The binder covered a largely helical surface of acyl carrier protein from Pseudomonadota, where a ridge of isoleucine and valine side chains ran between acidic residues and a loop bearing a tyrosine. Every structure and binding effect described here was predicted by a model, and none was measured.

The target sequence was: MNSASDRYLQQLSALLKDFTQDWDSATDEPITRETRLFADLSFESIDIIQLIVAIQEEVVKRNVPFDSLLMKEGRYVDDLSVGQIADHLAAQAG

The starting design, a 64-residue minibinder, was: RRPLEALTRLVPQPDGTVILKAGLPPAGEPPADLDNPLRWVRISQVPAAEGEAATREFHEWLRR

Here is the predicted structure of the unmutated complex.
Amino acid sequence: MNSASDRYLQQLSALLKDFTQDWDSATDEPITRETRLFADLSFESIDIIQLIVAIQEEVVKRNVPFDSLLMKEGRYVDDLSVGQIADHLAAQAG
Amino acid sequence: RRPLEALTRLVPQPDGTVILKAGLPPAGEPPADLDNPLRWVRISQVPAAEGEAATREFHEWLRR
């Protein structure tokens, strides 16, 4: 539906495959909008920070605020899906 | 997976708030790369008095 979000999803999927390729938990399973960072990819919280840095350096090439993605109602979210990140980038960076 | 540590910084704003930023130094690199703004992530913006609590809550989240 959202072509910018779909484009970011493709870029995020490629980045995530490279990002996780050496992890003990690495799989051949495709990354989809529903793939969750903690539950499906075995991310730790610090890995989310590293991923955001990689997104800023390699995908958008500028700072993007992530506070509205990471926190809801003053609390850190329990997980994030790849689709949520793609939608966030489309909304913030176009 | 390599061990990682995030650096934190509170950046004062003219409106009396602070922005909490987290930075990742490159592995094995000197701190000069910390001048690269793309290696810093805006985590939250809070009143200045709440900056230390926000930093503590971020570090608690990092342990999850």
């Amino acid at each position: 539906m959202n072509s910018a979000s779909d484009r970011y999803l493709q870029q995020l999927s490629a980045l995530l495959k490279d990002f996780t390729q050496d992890w003990d938990s690495a799989t051949d399973e495709p990354i989809t909008r529903e793939t969750r960072l903690f539950a499906d990819l075995s991310f730790e919280s610090i890995d989310i920070i590293q991923l955001i840095v990689a997104i800023q350096e390699e995908v958008v090439k500028r700072n993007v605020p992530f506070d509205s993605l990471l926190m809801k109602e003053g609390r850190y979210v329990d997980d994030l899906s790849v689709g949520q990140i793609a939608d966030h980038l489309a909304a913030q960076a176009g | 997976r390599r061990p990682l540590e995030a650096l934190t910084r509170l950046v004062p704003q003219p409106d009396g708030t602070v922005i909490l930023k987290a930075g990742l130094p490159p592995a094995g690199e000197p701190p000069a790369d910390l001048d690269n703004p793309l290696r810093w992530v805006r985590i939250s913006q809070v009143p200045a008095a709440e900056g230390e609590a926000a930093t503590r809550e971020f570090h608690e989240w990092l342990r999850r």

Each round mutated the incumbent, the best design so far, and was judged against it. Mutated residues always belonged to the binder.

Round 1 combined Leu4Ala and Pro37Ala. Leu4, in the first strand, had rested on target Ile46 and Gln50, while the loop backbone at Pro37 hydrogen-bonded to target Asn63. By the model, the variant was less likely to bind. Ala4 only grazed Ile46, Ala37 had no lasting contact, and binder Leu38 lost target Gln56 and Glu57, suggesting that both sites had loosened.

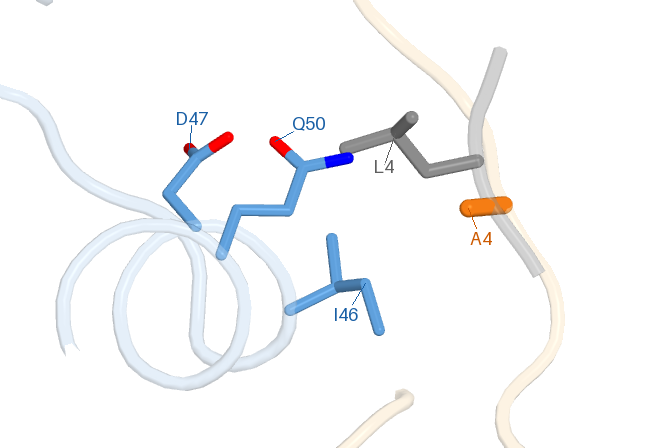
Leu4Ala is shown near Ile46 and Gln50, with the old side chain gray, the new one orange and target residues blue. The close-ups each come from a single predicted structure, whose polar contacts are dashed; the text follows the consensus of the predictions, so the two can differ.

Round 2 made Glu57Met, Trp61Tyr and Leu62Phe in the binder's helix. Glu57 had brushed target Tyr76, Trp61 had covered target Ser45, Ile48, Ile49 and Tyr76, and Leu62 had met Ser45 and Ile46. The model judged binding less likely. Tyr61 lost both isoleucines, and although Phe62 picked them up, it left Ile46. The rearranged rings perhaps replaced the broad indole imperfectly.

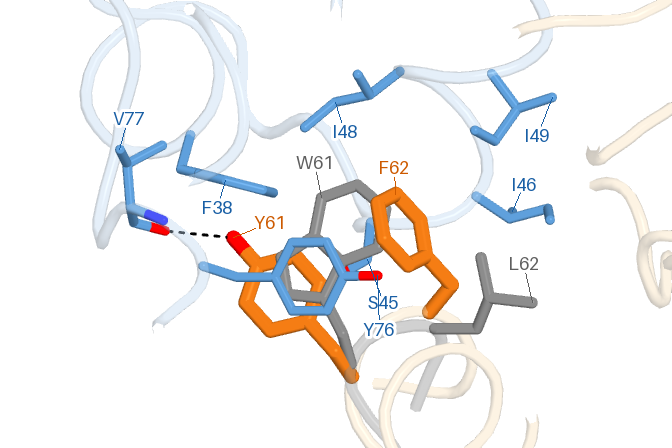
Trp61Tyr and Leu62Phe appear with target Ser45, Ile48, Ile49 and Tyr76.

Round 3 tried Asn36Asp, Pro37Glu and Arg64His, all in loops. Asn36 had skimmed target Glu57, while the backbones of Pro37 and Arg64 bonded to target Asn63 and Ser45, respectively. Predicted binding was essentially unchanged, so the incumbent stayed. Glu37 added packing against Asn63 and His64 gave up the Ser45 bonds, possibly an even trade.

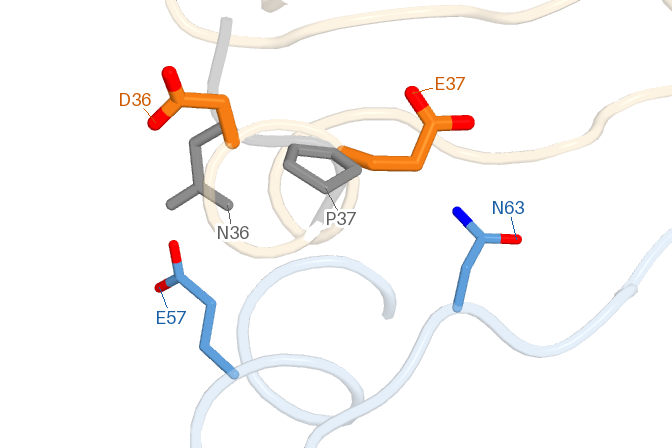
Pro37Glu and Asn36Asp are drawn with target Glu57 and Asn63.

Round 4 brought Arg2Lys, Leu24Gln and Pro37Gly. Arg2 had no stable partner, Leu24 in the second strand lay across target Ile49, Gln50 and Val53, and Pro37 held its Asn63 bond. Binding became less likely in the model. Gly37 kept that bond, but Gln24 disengaged, probably because a polar amide suited the greasy ridge poorly.

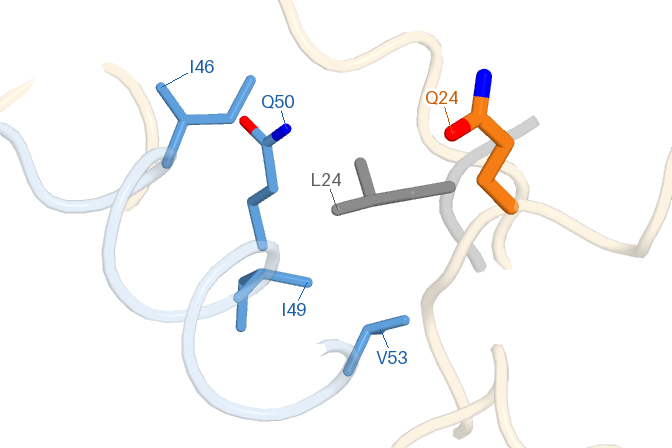
Leu24Gln is shown with target Ile49, Gln50 and Val53.

Round 5 joined Asn36His, Arg42Asn and Leu62Phe. Arg42, in the third strand, had formed a salt bridge with target Asp67; Asn36 bordered target Glu57, and Leu62 touched target Ser45 and Ile46. The model found this variant far less likely to bind. Phe62 added target Ile49, but Asn42 lost the bridge and binder Leu38 again shed contacts, losses that plausibly outweighed the extra packing.

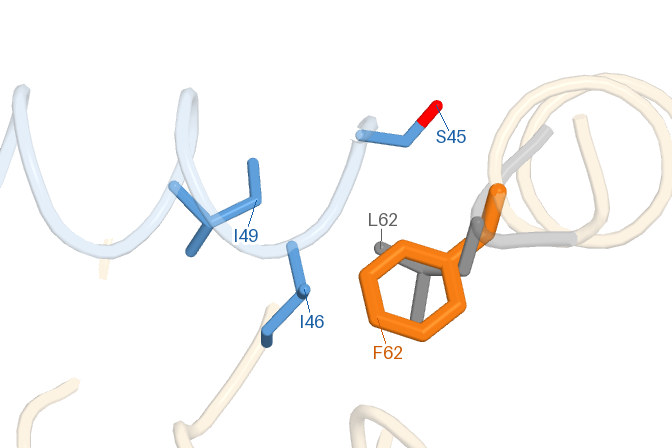
Leu62Phe appears beside target Ser45, Ile46 and Ile49.

Round 6 tested Asn36Leu, Arg42Lys and Glu57Ala, replacing the partner of target Asp67 and two residues that lightly touched target Glu57 and Tyr76. The predicted likelihood of binding fell sharply. Although lysine preserved the positive charge, the model could not place the binder reliably, so no contacts explained the drop.

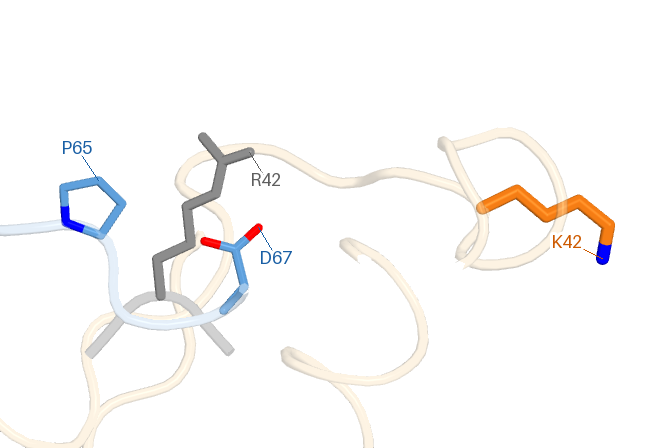
Arg42Lys is overlaid on the incumbent's pose, with target Pro65 and Asp67.

Round 7 introduced Leu4Val, Ile43Val and Ser44Asp. Leu4 had lain on target Ile46 and Gln50; in the third strand, Ile43 pressed on target Tyr76 and Ser44 grazed target Asp67 and Met71. This design was more likely to bind, by the model, and became the incumbent. Val4 kept both partners, Val43 settled on target Leu70, and binder Arg42 gained backbone-to-backbone hydrogen bonds with target Phe66 and Asp67. The smaller Val43 may have let the strand approach more closely, though no mutation was tested alone.

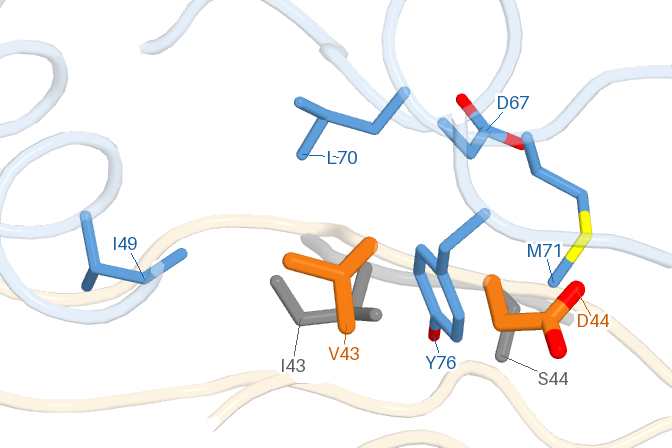
Ile43Val and Ser44Asp are drawn with target Asp67, Leu70, Met71 and Tyr76.

Round 8 paired Arg39Lys with Glu57Val. Loop residue Arg39 had leaned on target Val53 and salt-bridged target Glu57, while the binder's own Glu57 now rested on target Tyr76. The model rated binding far less likely. It produced no trustworthy complex, leaving the cause unresolved.

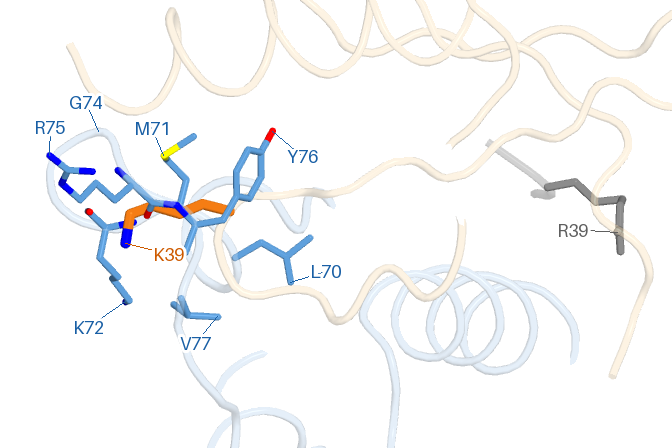
Arg39Lys is overlaid on the incumbent's pose, with target Leu70, Met71 and Tyr76 drawn.

Round 9 made Glu57Arg and Arg64His. Binder Glu57 had contacted target Tyr76, and Arg64 had bonded to target Ser45 and bridged to target Asp78. Binding was predicted to be more likely, and both mutations were carried forward. Both new residues touched the target only faintly, so the contacts did not explain the gain. Removing a negative charge near an acidic protein may have helped.

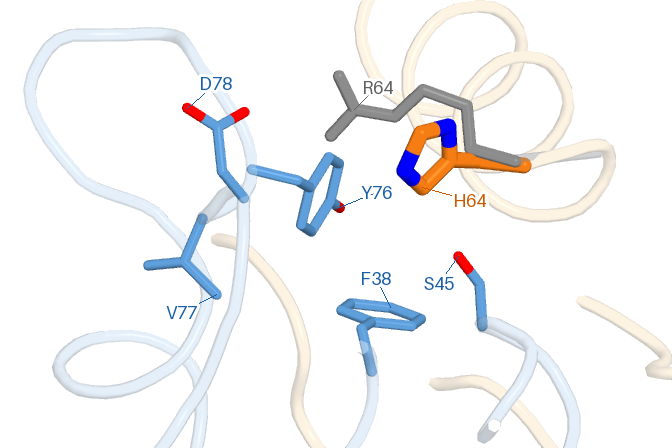
Arg64His appears with target Ser45 and Asp78.

Round 10 combined Leu38Val, Arg39Ala and Arg42Glu. Leu38 had nestled among target Gln56, Glu57 and Lys61 through Asn63, and the arginines had bridged to target Glu57 and Asp67. The variant came out less likely to bind in the model. Val38 lost almost all contact, both bridges vanished, and Glu42 sat near Asp67, where like charges presumably repelled.

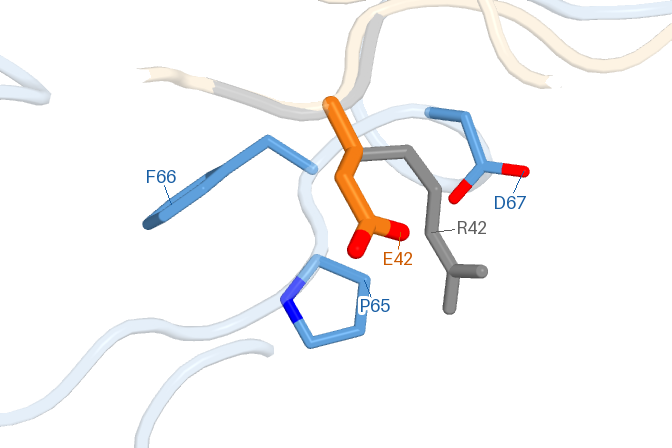
Arg42Glu is shown with target Pro65, Phe66 and Asp67.

Round 11 tried Val43Ile, Asp44Arg and His64Arg. Val43 had rested on target Leu70 and Asp44 on target Met71, while His64 brushed target Glu44 and Ser45. By the model, binding became much less likely. Arg44 kept Met71 and Arg64 regained its Ser45 bonds, but Ile43 shifted to target Tyr76 and binder Arg42 lost both backbone bonds. The extra bulk at position 43 may have displaced the strand.

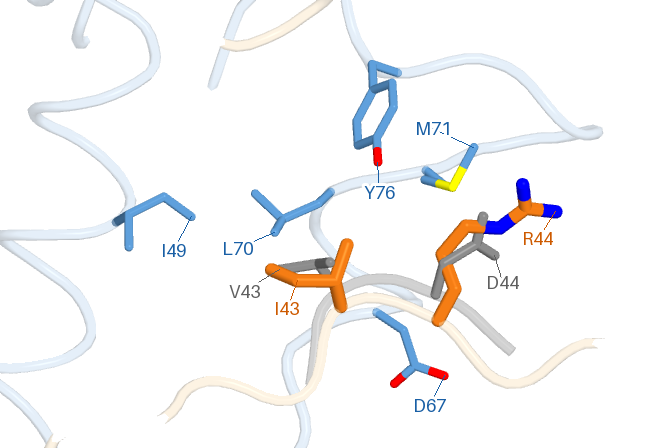
Val43Ile and Asp44Arg appear with target Leu70, Met71 and Tyr76.

Round 12 brought Val4Met and Arg57Ile. Val4 had sat on target Ile46, and Arg57 had skirted target Met71, Gly74 and Tyr76. The model found binding about as likely as before, and the incumbent remained. Met4 only grazed Ile46 while Ile57 lay against Tyr76, suggesting either tolerant positions or offsetting effects.

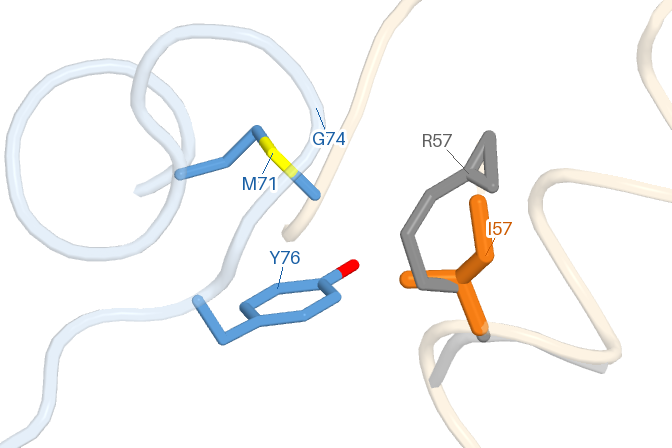
Arg57Ile is drawn with target Met71, Gly74 and Tyr76.

Round 13 paired Ala22Leu with Arg42Glu. Ala22, in the second strand, had scarcely reached target Ile49, whereas Arg42 engaged target Pro65, Phe66 and Asp67. The pair made binding less likely, by the model. Leu22 gained packing on Ile49, and Glu42 kept the backbone bonds but lost the salt bridge, pointing to charge as the probable cost.

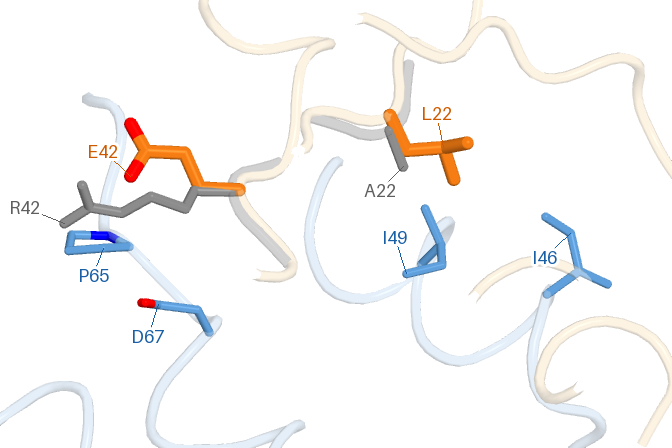
Arg42Glu and Ala22Leu are shown with target Ile49, Pro65 and Asp67.

Round 14 tested Arg39Lys, Val43His and Arg57Met. Arg39 had engaged target Val53 and Glu57, Val43 had met target Leu70, and Arg57 had lightly touched the target's Tyr76 loop. The variant was far less likely to bind, according to the model. Its placement was too uncertain to interpret, though histidine might have crowded the valine's site.

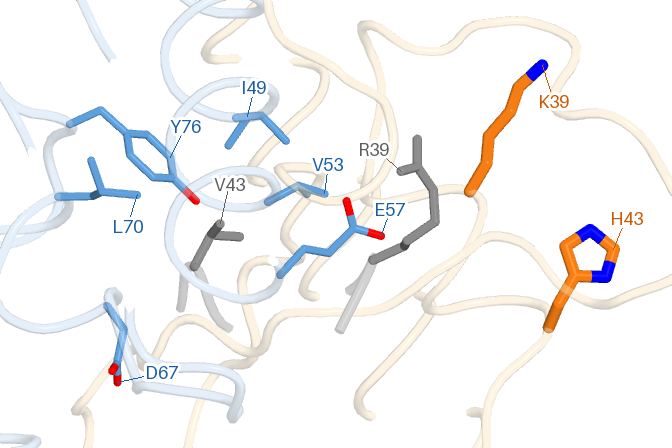
Val43His and Arg39Lys are overlaid on the incumbent's pose, with target Val53, Glu57 and Leu70.

Round 15 made Leu24Phe and Trp61Met. Leu24 had covered target Ile49, Gln50 and Val53, and Trp61 had spanned target Ser45, Ile48, Ile49 and Tyr76. The modelled likelihood of binding dropped steeply. Phe24 traded Val53 for target Ile46, while Met61 lost both isoleucines and one hydrogen bond to Ser45. Like tyrosine earlier, methionine seemed too small to do the indole's job.

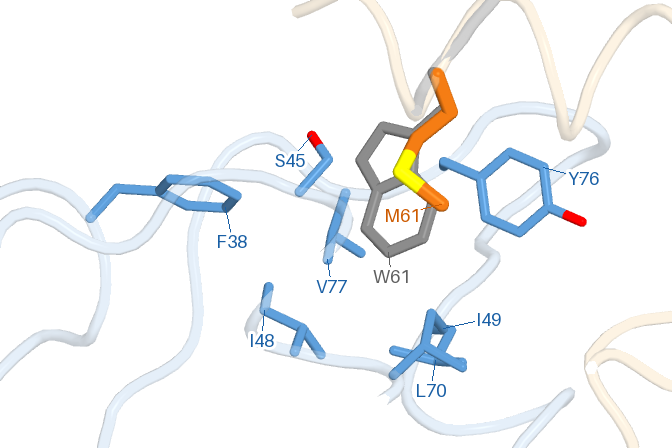
Trp61Met appears with target Ser45, Ile48, Ile49 and Tyr76.

Round 16 introduced Lys21Trp, Gly23Arg and Pro25Tyr along the second strand, where none of the three had held a lasting target contact. The model judged this design more likely to bind, and it became the incumbent. Only Trp21 reached the target, at Asn63; meanwhile binder Val41 exchanged target Phe66 for Ile49, and binder Leu38 released target Lys61 and Asn63. The new ring may have extended the interface, but its share of the gain was not isolated.

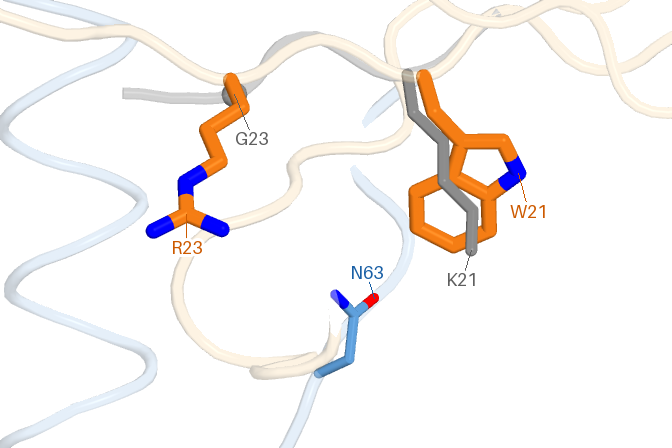
Lys21Trp and Gly23Arg are drawn with target Asn63.

Round 17 combined Trp21Tyr, Pro37Glu and Val43Ile. Trp21 and Pro37 had both contacted target Asn63, while Val43 touched target Leu70 and bonded through its backbone to target Tyr76. Binding was less likely, by the model. Glu37 kept its bond, but Tyr21 hardly reached Asn63, Ile43 left Leu70 to lean on Tyr76, and binder Arg42 lost its backbone bond to target Phe66. Isoleucine again appeared to unseat the strand.

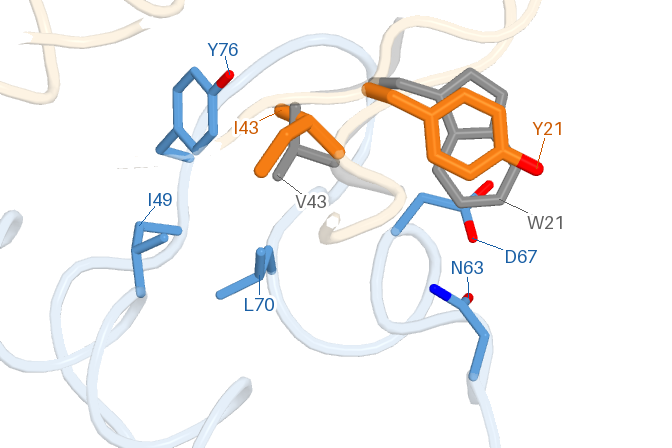
Val43Ile and Trp21Tyr appear with target Asn63, Leu70 and Tyr76.

The best design overall came from round 16 and carried Leu4Val, Lys21Trp, Gly23Arg, Pro25Tyr, Ile43Val, Ser44Asp, Glu57Arg and Arg64His. The model was confident of its interface and rated it far more likely to bind than the start.

Its sequence was: RRPVEALTRLVPQPDGTVILWARLYPAGEPPADLDNPLRWVRVDQVPAAEGEAATRRFHEWLRH

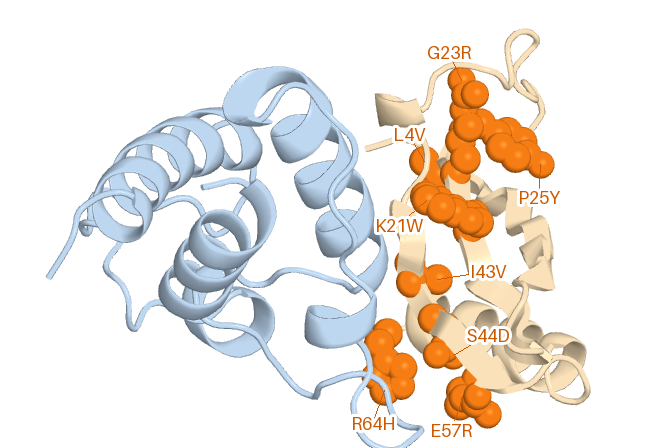
The whole complex shows the target in pale blue and the binder in pale orange, with side chains changed from the start as orange spheres.

Because mutations always came in groups, the preferences at single positions remained inferences. The predictions favored hydrophobic cover over target Ile46, Ile48, Ile49 and Ile52, supplied by the binder's broad Trp61 and aliphatic Leu24, with support from Val4, Val41, Phe58 and Leu62. They favored arginines at binder positions 39 and 42, facing target Glu57 and Asp67, and a compact valine at 43, which accompanied backbone pairing with target Phe66 and Asp67. Binder Leu38 and Trp21 supplied bulky side chains near target Gln56 and Asn63. The predictions went against designs with a smaller residue at binder position 61, a polar or aromatic one at 24, a bulkier one at 43, or a replacement for either bridging arginine, even lysine.